# Reading the Ata19 Interface, One Substitution at a Time

The surface of Ata19 covered by this binder is mostly oily: nonpolar side chains from its helices, and a neighboring loop, with charged residues scattered around them. Ata19 is a protein from Actinomycetes, and the binder is a nanobody. Every structure and every effect on binding described here is computed; none has been measured in an experiment.

Target sequence (Ata19): MTATDDTRRDHVIELVKKALADRPHIADPDSLTADTPLGAAGVDSLDLIVIFSYFEKHWAIPFDDDVLDPGLFDTFGSLAATLLAQADAHGRELV

Starting nanobody: QVQLQESGGGLVQAGGSLRLSCAASGRIPDDLVMAWFRQTPGKEREFVAAIDMRDGGTLYADSVKGRLTISRGNAKNTVSLQMNVLKPDDTAVYYCAAFQLVGGPFDVYWGQGTQVTVSS

Structure prediction before any mutation:
């Protein structure tokens, strides 16, 4: 049974929170939602690399031009949607 | 914008060492993160290492940890990748990248790449 797009996106947001678990400057993870701007949570460029590296390591999601396209990311929801689209494009299941 | 120029690639025997350099020029933001990626023909680009140019914080791919070291270079806005105990599997085009998030939309800038070939 396939989860809804919102359910799948929310799951990916939880995986992003796990990727950032060791980053001390990130705002309280329990308060982060799909609408939370990345900058408001304290996410910087190194944190984005941490997130993408986590997904590459665990689910073989590559650092390709579609993931690294400027202007695609402003919230946790939009980041998660991009990661989910890449997982789908490469036939990966984000468990 | 940011322009990147890699140097230091070449041919080296397995077990040997190389040092790559990348210089950033143009409009350099205060929060620049510089990184190295590599790519072999027919495969996707793979993350190698990154460094926060503000505070020197580093991140490494597991596959290179302990063998490759990223550091800020002596010249302003320059990074180096010291590559030790090289293996044939390290053969790739190495790309320098620069990342900017603060003060605008997320931007990534790429160099043209430098070939590293490790022979057995």
């Amino acid at each position: 049974m396939t989860a809804t797009d919102d359910t799948r996106r929310d799951h990916v947001i939880e995986l992003v929170k796990k990727a950032l678990a060791d980053r001390p400057h990130i705002a309280d993870p329990d308060s982060l939602t799909a609408d939370t701007p990345l900058g408001a949570a304290g996410v910087d460029s190194l944190d984005l690399i941490v997130i993408f590296s986590y997904f590459e390591k665990h689910w073989a999601i590559p650092f390709d031009d579609d993931v690294l396209d400027p202007g695609l990311f402003d919230t946790f929801g939009s980041l998660a949607a991009t990661l989910l689209a890449q997982a789908d494009a490469h036939g990966r299941e984000l468990v | 914008q940011v322009q990147l120029q890699e140097s230091g690639g070449g041919l080296v025997q397995a077990g040997g060492s190389l040092r790559l350099s990348c210089a950033a020029s143009g409009r350099i933001p205060d929060d620049l993160v510089m990184a190295w990626f590599r790519q072999t023909p027919g495969k996707e680009r793979e993350f190698v290492a990154a460094i926060d140019m503000r505070d020197g914080g580093t991140l490494y791919a597991d596959s290179v940890k302990g063998r490759l070291t990223i550091s800020r270079g002596n010249a302003k806005n320059t990074v180096s990748l010291q590559m030790n105990v090289l293996k044939p599997d390290d053969t790739a085009v190495y790309y320098c990248a620069a990342f900017q998030l603060v003060g605008g939309p997320f931007d990534v800038y790429w160099g043209q790449g430098t070939q590293v070939t490790v022979s057995s």

Residues are numbered sequentially along each chain, not by an antibody scheme. On the target, Leu46, Leu48, Ile49, Val50 and Leu68 form much of the oily helical surface, and Pro70 to Phe73 lie in the loop. In the starting model, the nanobody's CDR2 and CDR3 cover much of this area, while its framework residues Arg45 and Asp62 form salt bridges with the target's Asp65 and Lys57. Each trial below is compared with the current lead, which at first is the starting nanobody.

## Trial 1: V33L/F106G

Val33, in CDR1, rests against the target's Ser45 and Leu46. Phe106, in CDR3, sits against Leu48, Leu68 and Phe73. Do the substitutions V33L/F106G strengthen or weaken the complex with the target?

They are predicted to weaken it, so the current lead stays as it was. The model places neither new side chain with confidence. Glycine has no side chain to replace the phenylalanine's oily contacts, which may explain the loss, but the trial cannot separate the two changes.

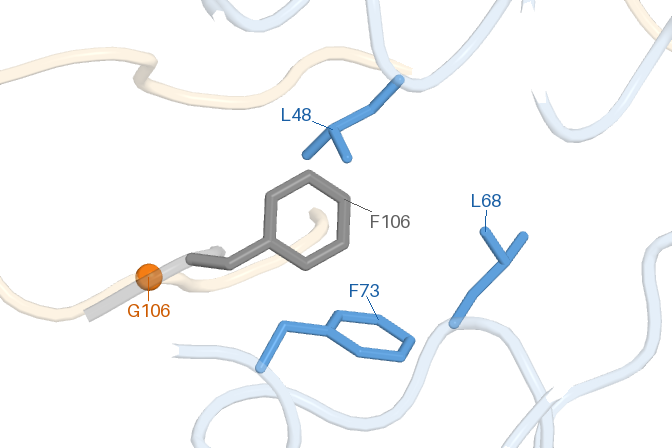
Close-up of F106G laid onto the earlier design's pose, with the old side chain gray, the new one orange and target residues Leu48, Leu68 and Phe73 blue. Here and below, any dashes link polar atoms that lie close in one sampled model; a bond that most other predictions lack is treated as absent in the text.

## Trial 2: D52Y

Asp52, in CDR2, lies near the target's Asp44, so two negative charges face each other. Should D52Y, which removes one of them, go into the affinity-maturation round?

No; it is predicted to undermine binding, and Asp52 stays. The new tyrosine has no reliable modelled position. Its much larger side chain may simply fit poorly here, a cost that losing the like charge does not repay.

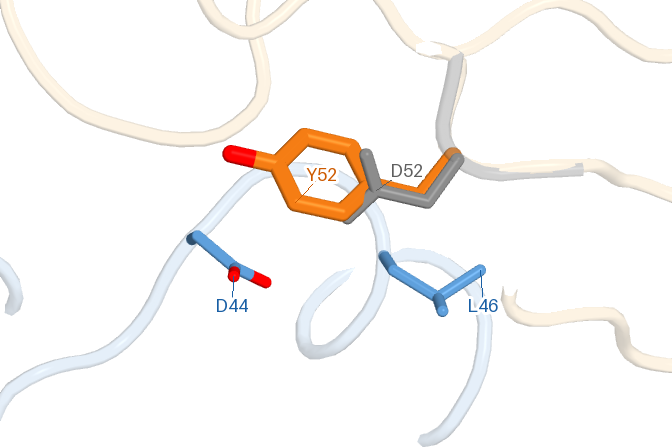
Close-up of D52Y laid onto the earlier design's pose, with target residues Asp44 and Leu46.

## Trial 3: V33I/R54Y

Val33 again starts against the target's Ser45 and Leu46. Arg54, in CDR2, has no steady contact with the target. Is binding to the target worse or better with V33I/R54Y?

Far worse, according to the prediction, and neither substitution is kept. Neither new side chain is placed confidently, so the contacts do not explain the result. One possibility is that losing arginine's positive charge hurts beside a surface that includes the acidic Asp44, but the isoleucine could equally be at fault.

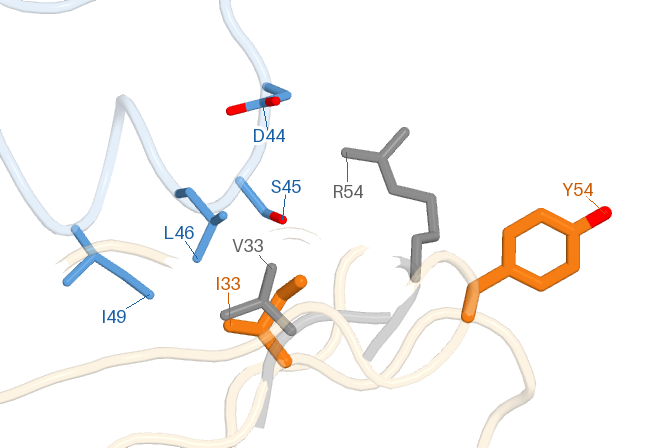
Close-up of V33I/R54Y, with target residues Asp44, Ser45, Leu46 and Ile49.

## Trial 4: A50E/P105Q

Ala50, in CDR2, lies against the target's Ile49. Pro105, in CDR3, only grazes Gly71. Does A50E/P105Q strengthen or weaken the complex with the target?

It is predicted to weaken it severely, and the current lead is unchanged. The model is unsure where either new side chain goes. Glutamate is both larger than alanine and charged, which probably suits the oily Ile49 badly, though glutamine at 105 may share the blame.

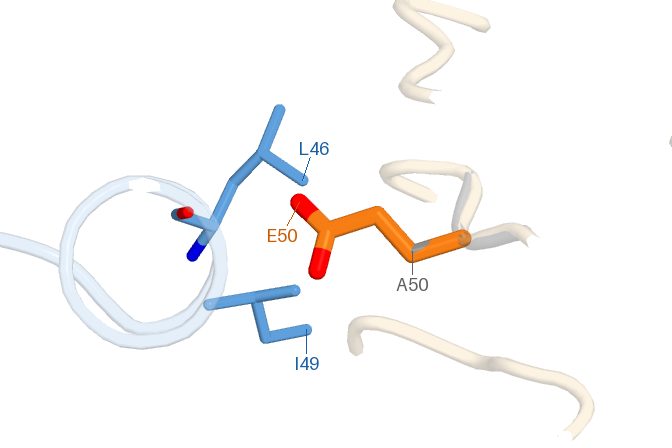
Close-up of A50E laid onto the earlier design's pose, with target residues Leu46 and Ile49.

## Trial 5: G57E/L101F

Gly57, in CDR2, lightly touches the target's Leu46. Leu101, in CDR3, sits against Leu48, and its backbone hydrogen-bonds to Ser45. Should G57E/L101F go into the affinity-maturation round?

Yes; the pair is predicted to improve binding, and both substitutions join the current lead. Glu57 now forms a salt bridge with the target's Arg23 and rests on Leu46. Phe101 keeps the backbone hydrogen bond and reaches Leu38, Asp44 and Leu48. Opposite charges at one position and a larger oily surface at the other plausibly both help, but their shares are unknown.

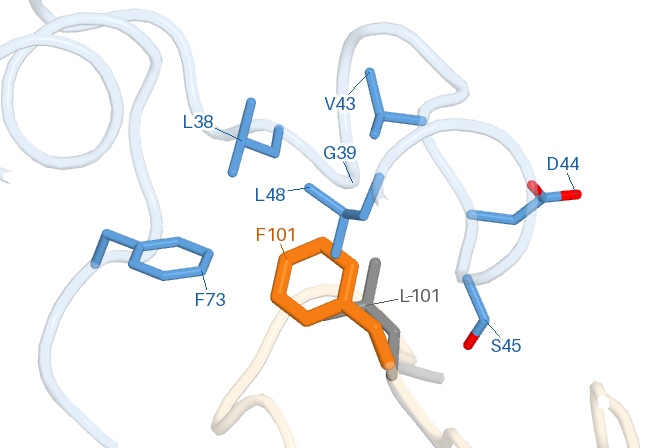
Close-up of L101F, with target residues including Leu38, Asp44, Ser45, Leu48 and Phe73.

## Trial 6: Q100L/D107T

These two CDR3 residues sit at the margin of the contact: Gln100 brushes the target's Ser45, and Asp107 brushes Pro70. Is binding to the target worse or better with Q100L/D107T?

Better, by prediction, and both substitutions are carried forward. Yet Leu100 and Thr107 touch the same residues just as lightly as before. The visible gain is elsewhere: the backbone of the nanobody's Phe47 now hydrogen-bonds to the target's Glu56. That may contribute, but the local contacts do not explain the improvement.

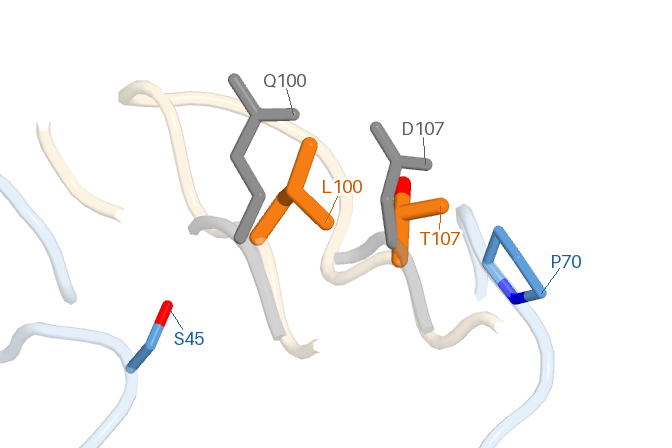
Close-up of Q100L/D107T, with target residues Ser45 and Pro70.

## Trial 7: F99V/L100F

Phe99, in CDR3, rests on the target's Ile49, while Leu100 beside it still only brushes Ser45. Does F99V/L100F strengthen or weaken the complex with the target?

It is predicted to do neither, and the current lead keeps Phe99 and Leu100. Val99 still meets Ile49, and Phe100 still just grazes Ser45. Both replacements are nonpolar, like the residues they replace, which may be why so little changes.

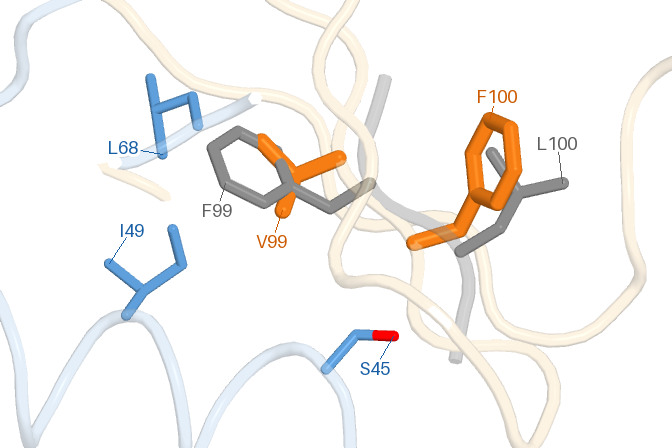
Close-up of F99V/L100F, with target residues Ser45, Ile49 and Leu68.

## Trial 8: D52L/F99N

Asp52 still faces the like charge of the target's Asp44, and Phe99 still covers Ile49. Should D52L/F99N go into the affinity-maturation round?

No; the pair is predicted to undermine binding badly, and it is dropped. Leu52 makes only slight contact with Asp44 and Leu46, and Asn99 is reduced to grazing Ser45 and Ile49. The hydrogen bond from Phe47's backbone to Glu56 is also gone. Polar asparagine is probably a poor partner for oily Ile49, though Leu52 may add to the damage.

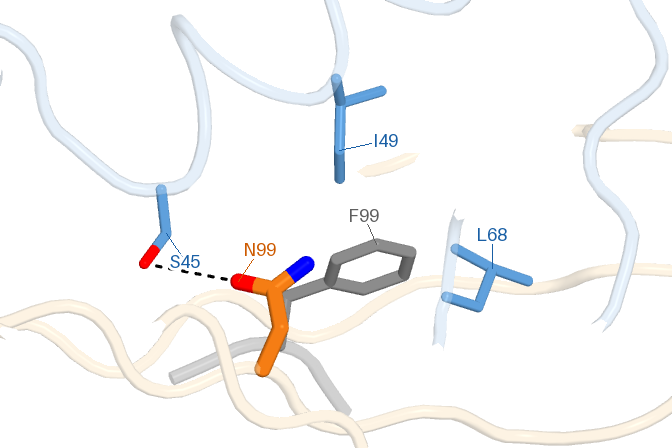
Close-up of F99N, with target residues Ser45, Ile49 and Leu68.

## Trial 9: F99Y/F106L

Phe99 rests on the target's Ile49, and Phe106 on Leu48 and Phe73. Is binding to the target worse or better with F99Y/F106L?

Far worse, the model predicts, so both phenylalanines remain. This is surprising at first, because Tyr99 keeps Ile49 and adds Phe63, while Leu106 holds the same two neighbors as before. The losses are in the framework: Phe47 lets go of Phe63, and Trp110 of Leu68. Tyrosine's added hydroxyl may be unwelcome among oily side chains, but the pair leaves this unsettled.

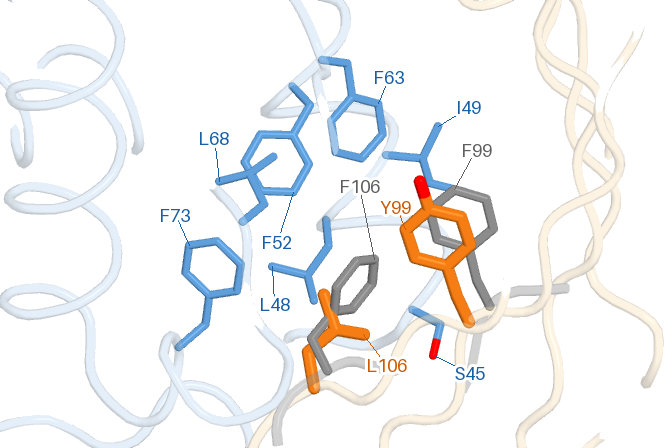
Close-up of F99Y/F106L, with target residues including Ile49, Leu48, Phe63, Leu68 and Phe73.

## Trial 10: D52N/L59D

Asp52 sits near the target's Asp44, and Leu59, also in CDR2, lies against Ile49 and Val50. Does D52N/L59D strengthen or weaken the complex with the target?

It is predicted to weaken it, and the current lead stands. Asn52 barely meets Asp44 and Leu46. Asp59 keeps Val50 but loses Ile49, and new contacts from Val33 to Ile49 and from Phe106 to Phe52 do not make up the difference. A charged side chain against an oily patch is a likely cause, although D52N is not cleared.

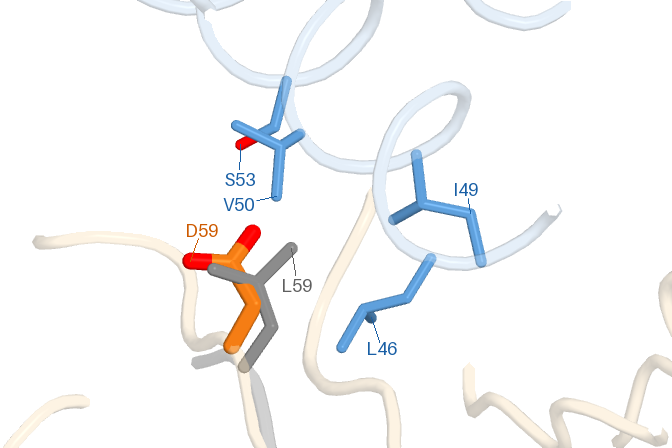
Close-up of L59D, with target residues Leu46, Ile49, Val50 and Ser53.

## Trial 11: A50F/E57V

Ala50 lies against the target's Ile49. Glu57, gained earlier, pairs with Arg23 and rests on Leu46. Should A50F/E57V go into the affinity-maturation round?

No; it is expected to undermine binding severely, and neither substitution is kept. The model cannot place either side chain with confidence. Valine cannot form a salt bridge with Arg23, which is one likely cost; the bulk of Phe50 may be another.

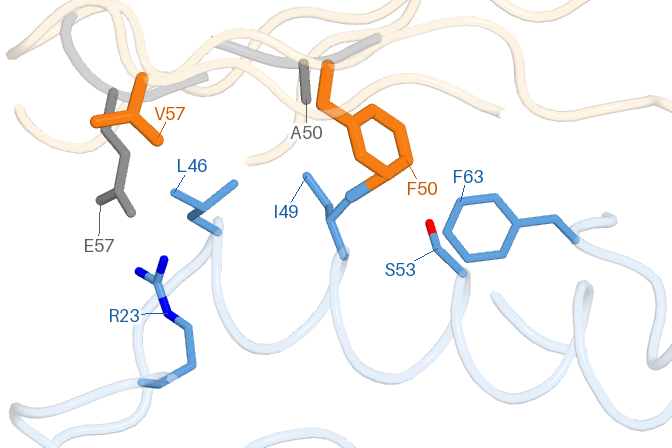
Close-up of A50F/E57V, with target residues including Arg23, Leu46, Ile49 and Phe63.

## Trial 12: T107I

Thr107, at the edge of CDR3, only skims the target's Pro70. Is binding to the target worse or better with T107I?

Neither; it is predicted to be essentially unchanged, and threonine stays. Ile107 skims Pro70 in the same way. With so little contact before or after, the identity of this side chain probably matters little.

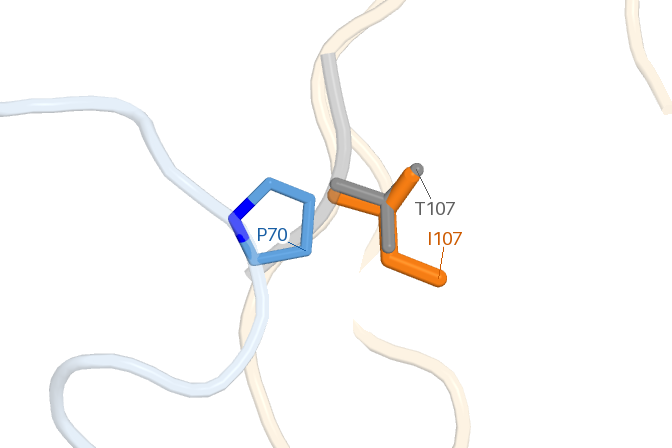
Close-up of T107I, with target residue Pro70.

## Trial 13: P105V

Pro105 now rests on the target's Gly71, in the loop. Does P105V strengthen or weaken the complex with the target?

It is predicted to strengthen it, and Val105 joins the current lead. The new side chain meets Pro70 and Leu72. Nearby, Gly104 gains a backbone-to-backbone hydrogen bond with Phe73, Phe106 reaches Phe52, and Val33 reaches Ile49, while Trp110 loses Leu68. Since this is a single substitution, the gain belongs to it; valine's oily contacts with the loop are a reasonable part of the cause.

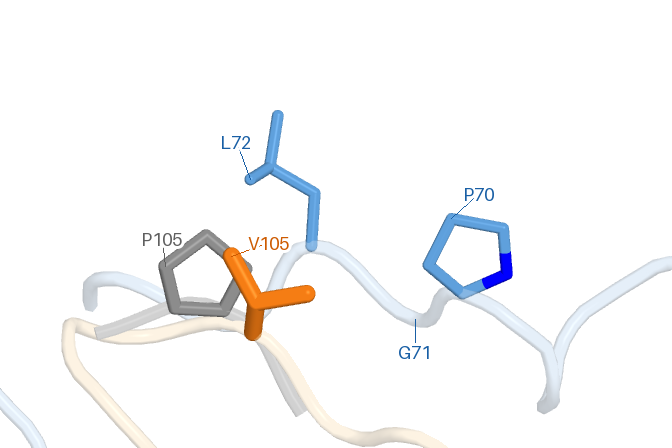
Close-up of P105V, with target residues Pro70, Gly71 and Leu72.

## Trial 14: V33A/F106L

Val33 touches the target's Ser45, Leu46 and Ile49. Phe106 is now deeply involved, touching Ser45, Leu48, Phe52, Leu68, Gly71 and Phe73, with a backbone-to-backbone hydrogen bond to Gly71. Should V33A/F106L go into the affinity-maturation round?

Yes; it is predicted to boost binding, and both substitutions are carried forward. Ala33 gives up only Ile49, and Leu106 only Ser45. In return, the nanobody's Asp31 comes into contact with Asp44 and hydrogen-bonds to Ser45 through both its backbone and its side chain. The smaller side chains may leave room for this, but the pair shares the credit.

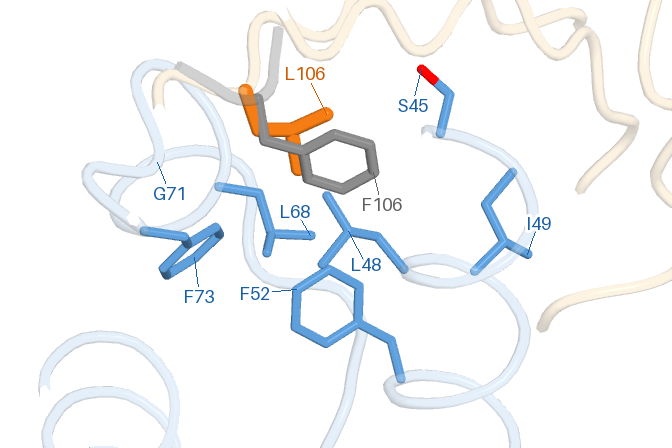
Close-up of F106L, with target residues including Leu48, Phe52, Leu68, Gly71 and Phe73.

## Trial 15: D52S

Asp52 lies close to the target's Asp44, a like charge, and also rests on Leu46. Is binding to the target worse or better with D52S?

Neither; the prediction is about the same, and Asp52 stays. Ser52 keeps the contact with Leu46. Removing the like charge brings no clear gain, so the repulsion probably costs little in this setting.

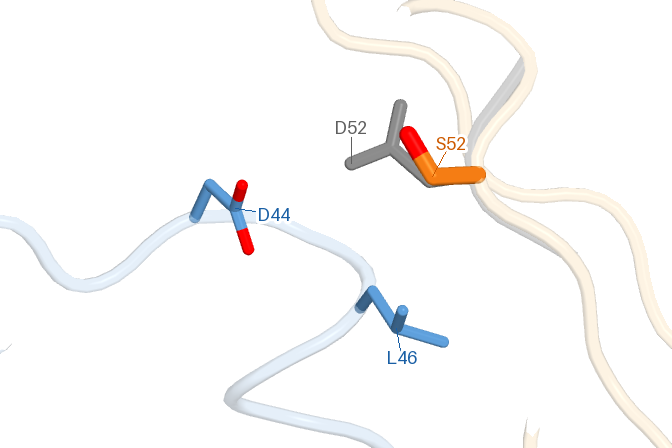
Close-up of D52S, with target residues Asp44 and Leu46.

## Trial 16: L32F/L106I

Leu32, in CDR1, merely brushes the target's Ser45. Leu106 touches Leu48, Phe52, Leu68, Gly71 and Phe73, and its backbone bonds to that of Gly71. Does L32F/L106I strengthen or weaken the complex with the target?

It is predicted to weaken it, and both leucines stay. Phe32 gains nothing, while Ile106 loses Phe52 and Leu68. Asp31 also loses its packing against Asp44 and Ser45, and Ala33 its contact with Leu46. Isoleucine is as oily as leucine but differently shaped, which may account for part of this.

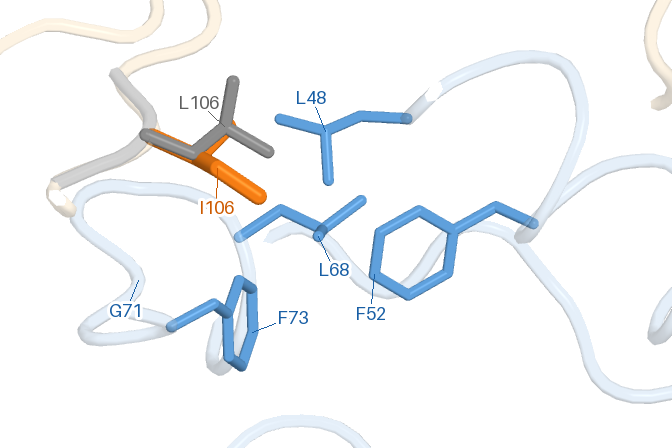
Close-up of L106I, with target residues including Leu48, Phe52, Leu68, Gly71 and Phe73.

## The Final Lead

The best design overall is the lead from V33A/F106L, predicted to bind far better than the starting nanobody. It carries V33A, G57E, Q100L, L101F, P105V, F106L and D107T.

Final nanobody: QVQLQESGGGLVQAGGSLRLSCAASGRIPDDLAMAWFRQTPGKEREFVAAIDMRDGETLYADSVKGRLTISRGNAKNTVSLQMNVLKPDDTAVYYCAAFLFVGGVLTVYWGQGTQVTVSS

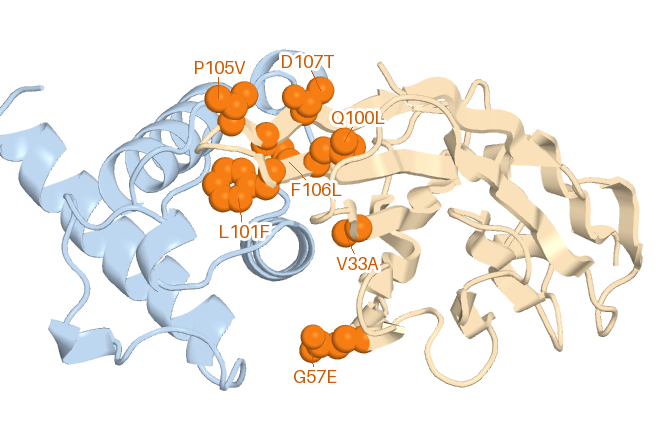
The whole final complex, with the target pale blue, the nanobody pale orange and the side chains that differ from the start shown as orange spheres.

## What This Target Wants from a Binder

The predictions favor an oily core in CDR3. Position 106 does best with a full-sized nonpolar side chain: leucine is in the final design, while glycine and isoleucine each appeared in weaker pairs. Leucine also appeared in one failed pair, so its neighbors matter. Position 99 seems to want a purely nonpolar residue, since valine was tolerated but asparagine and tyrosine came with large losses. Phenylalanine at 101 and valine at 105 suit the surface, and only the valine was tested alone.

In CDR2, position 50 appears to need something small, and position 59 something oily. Glutamate at 57 is favored opposite the target's Arg23. Arg54 is worth keeping, as it pairs with Asp44 in the final model. At 33, alanine came with a gain and larger residues with losses, always in company.

What to avoid, then, is charge or added polarity against Ile49, bulk at position 50, and the assumption that removing a like charge must help: no substitution of Asp52 brought a predicted gain.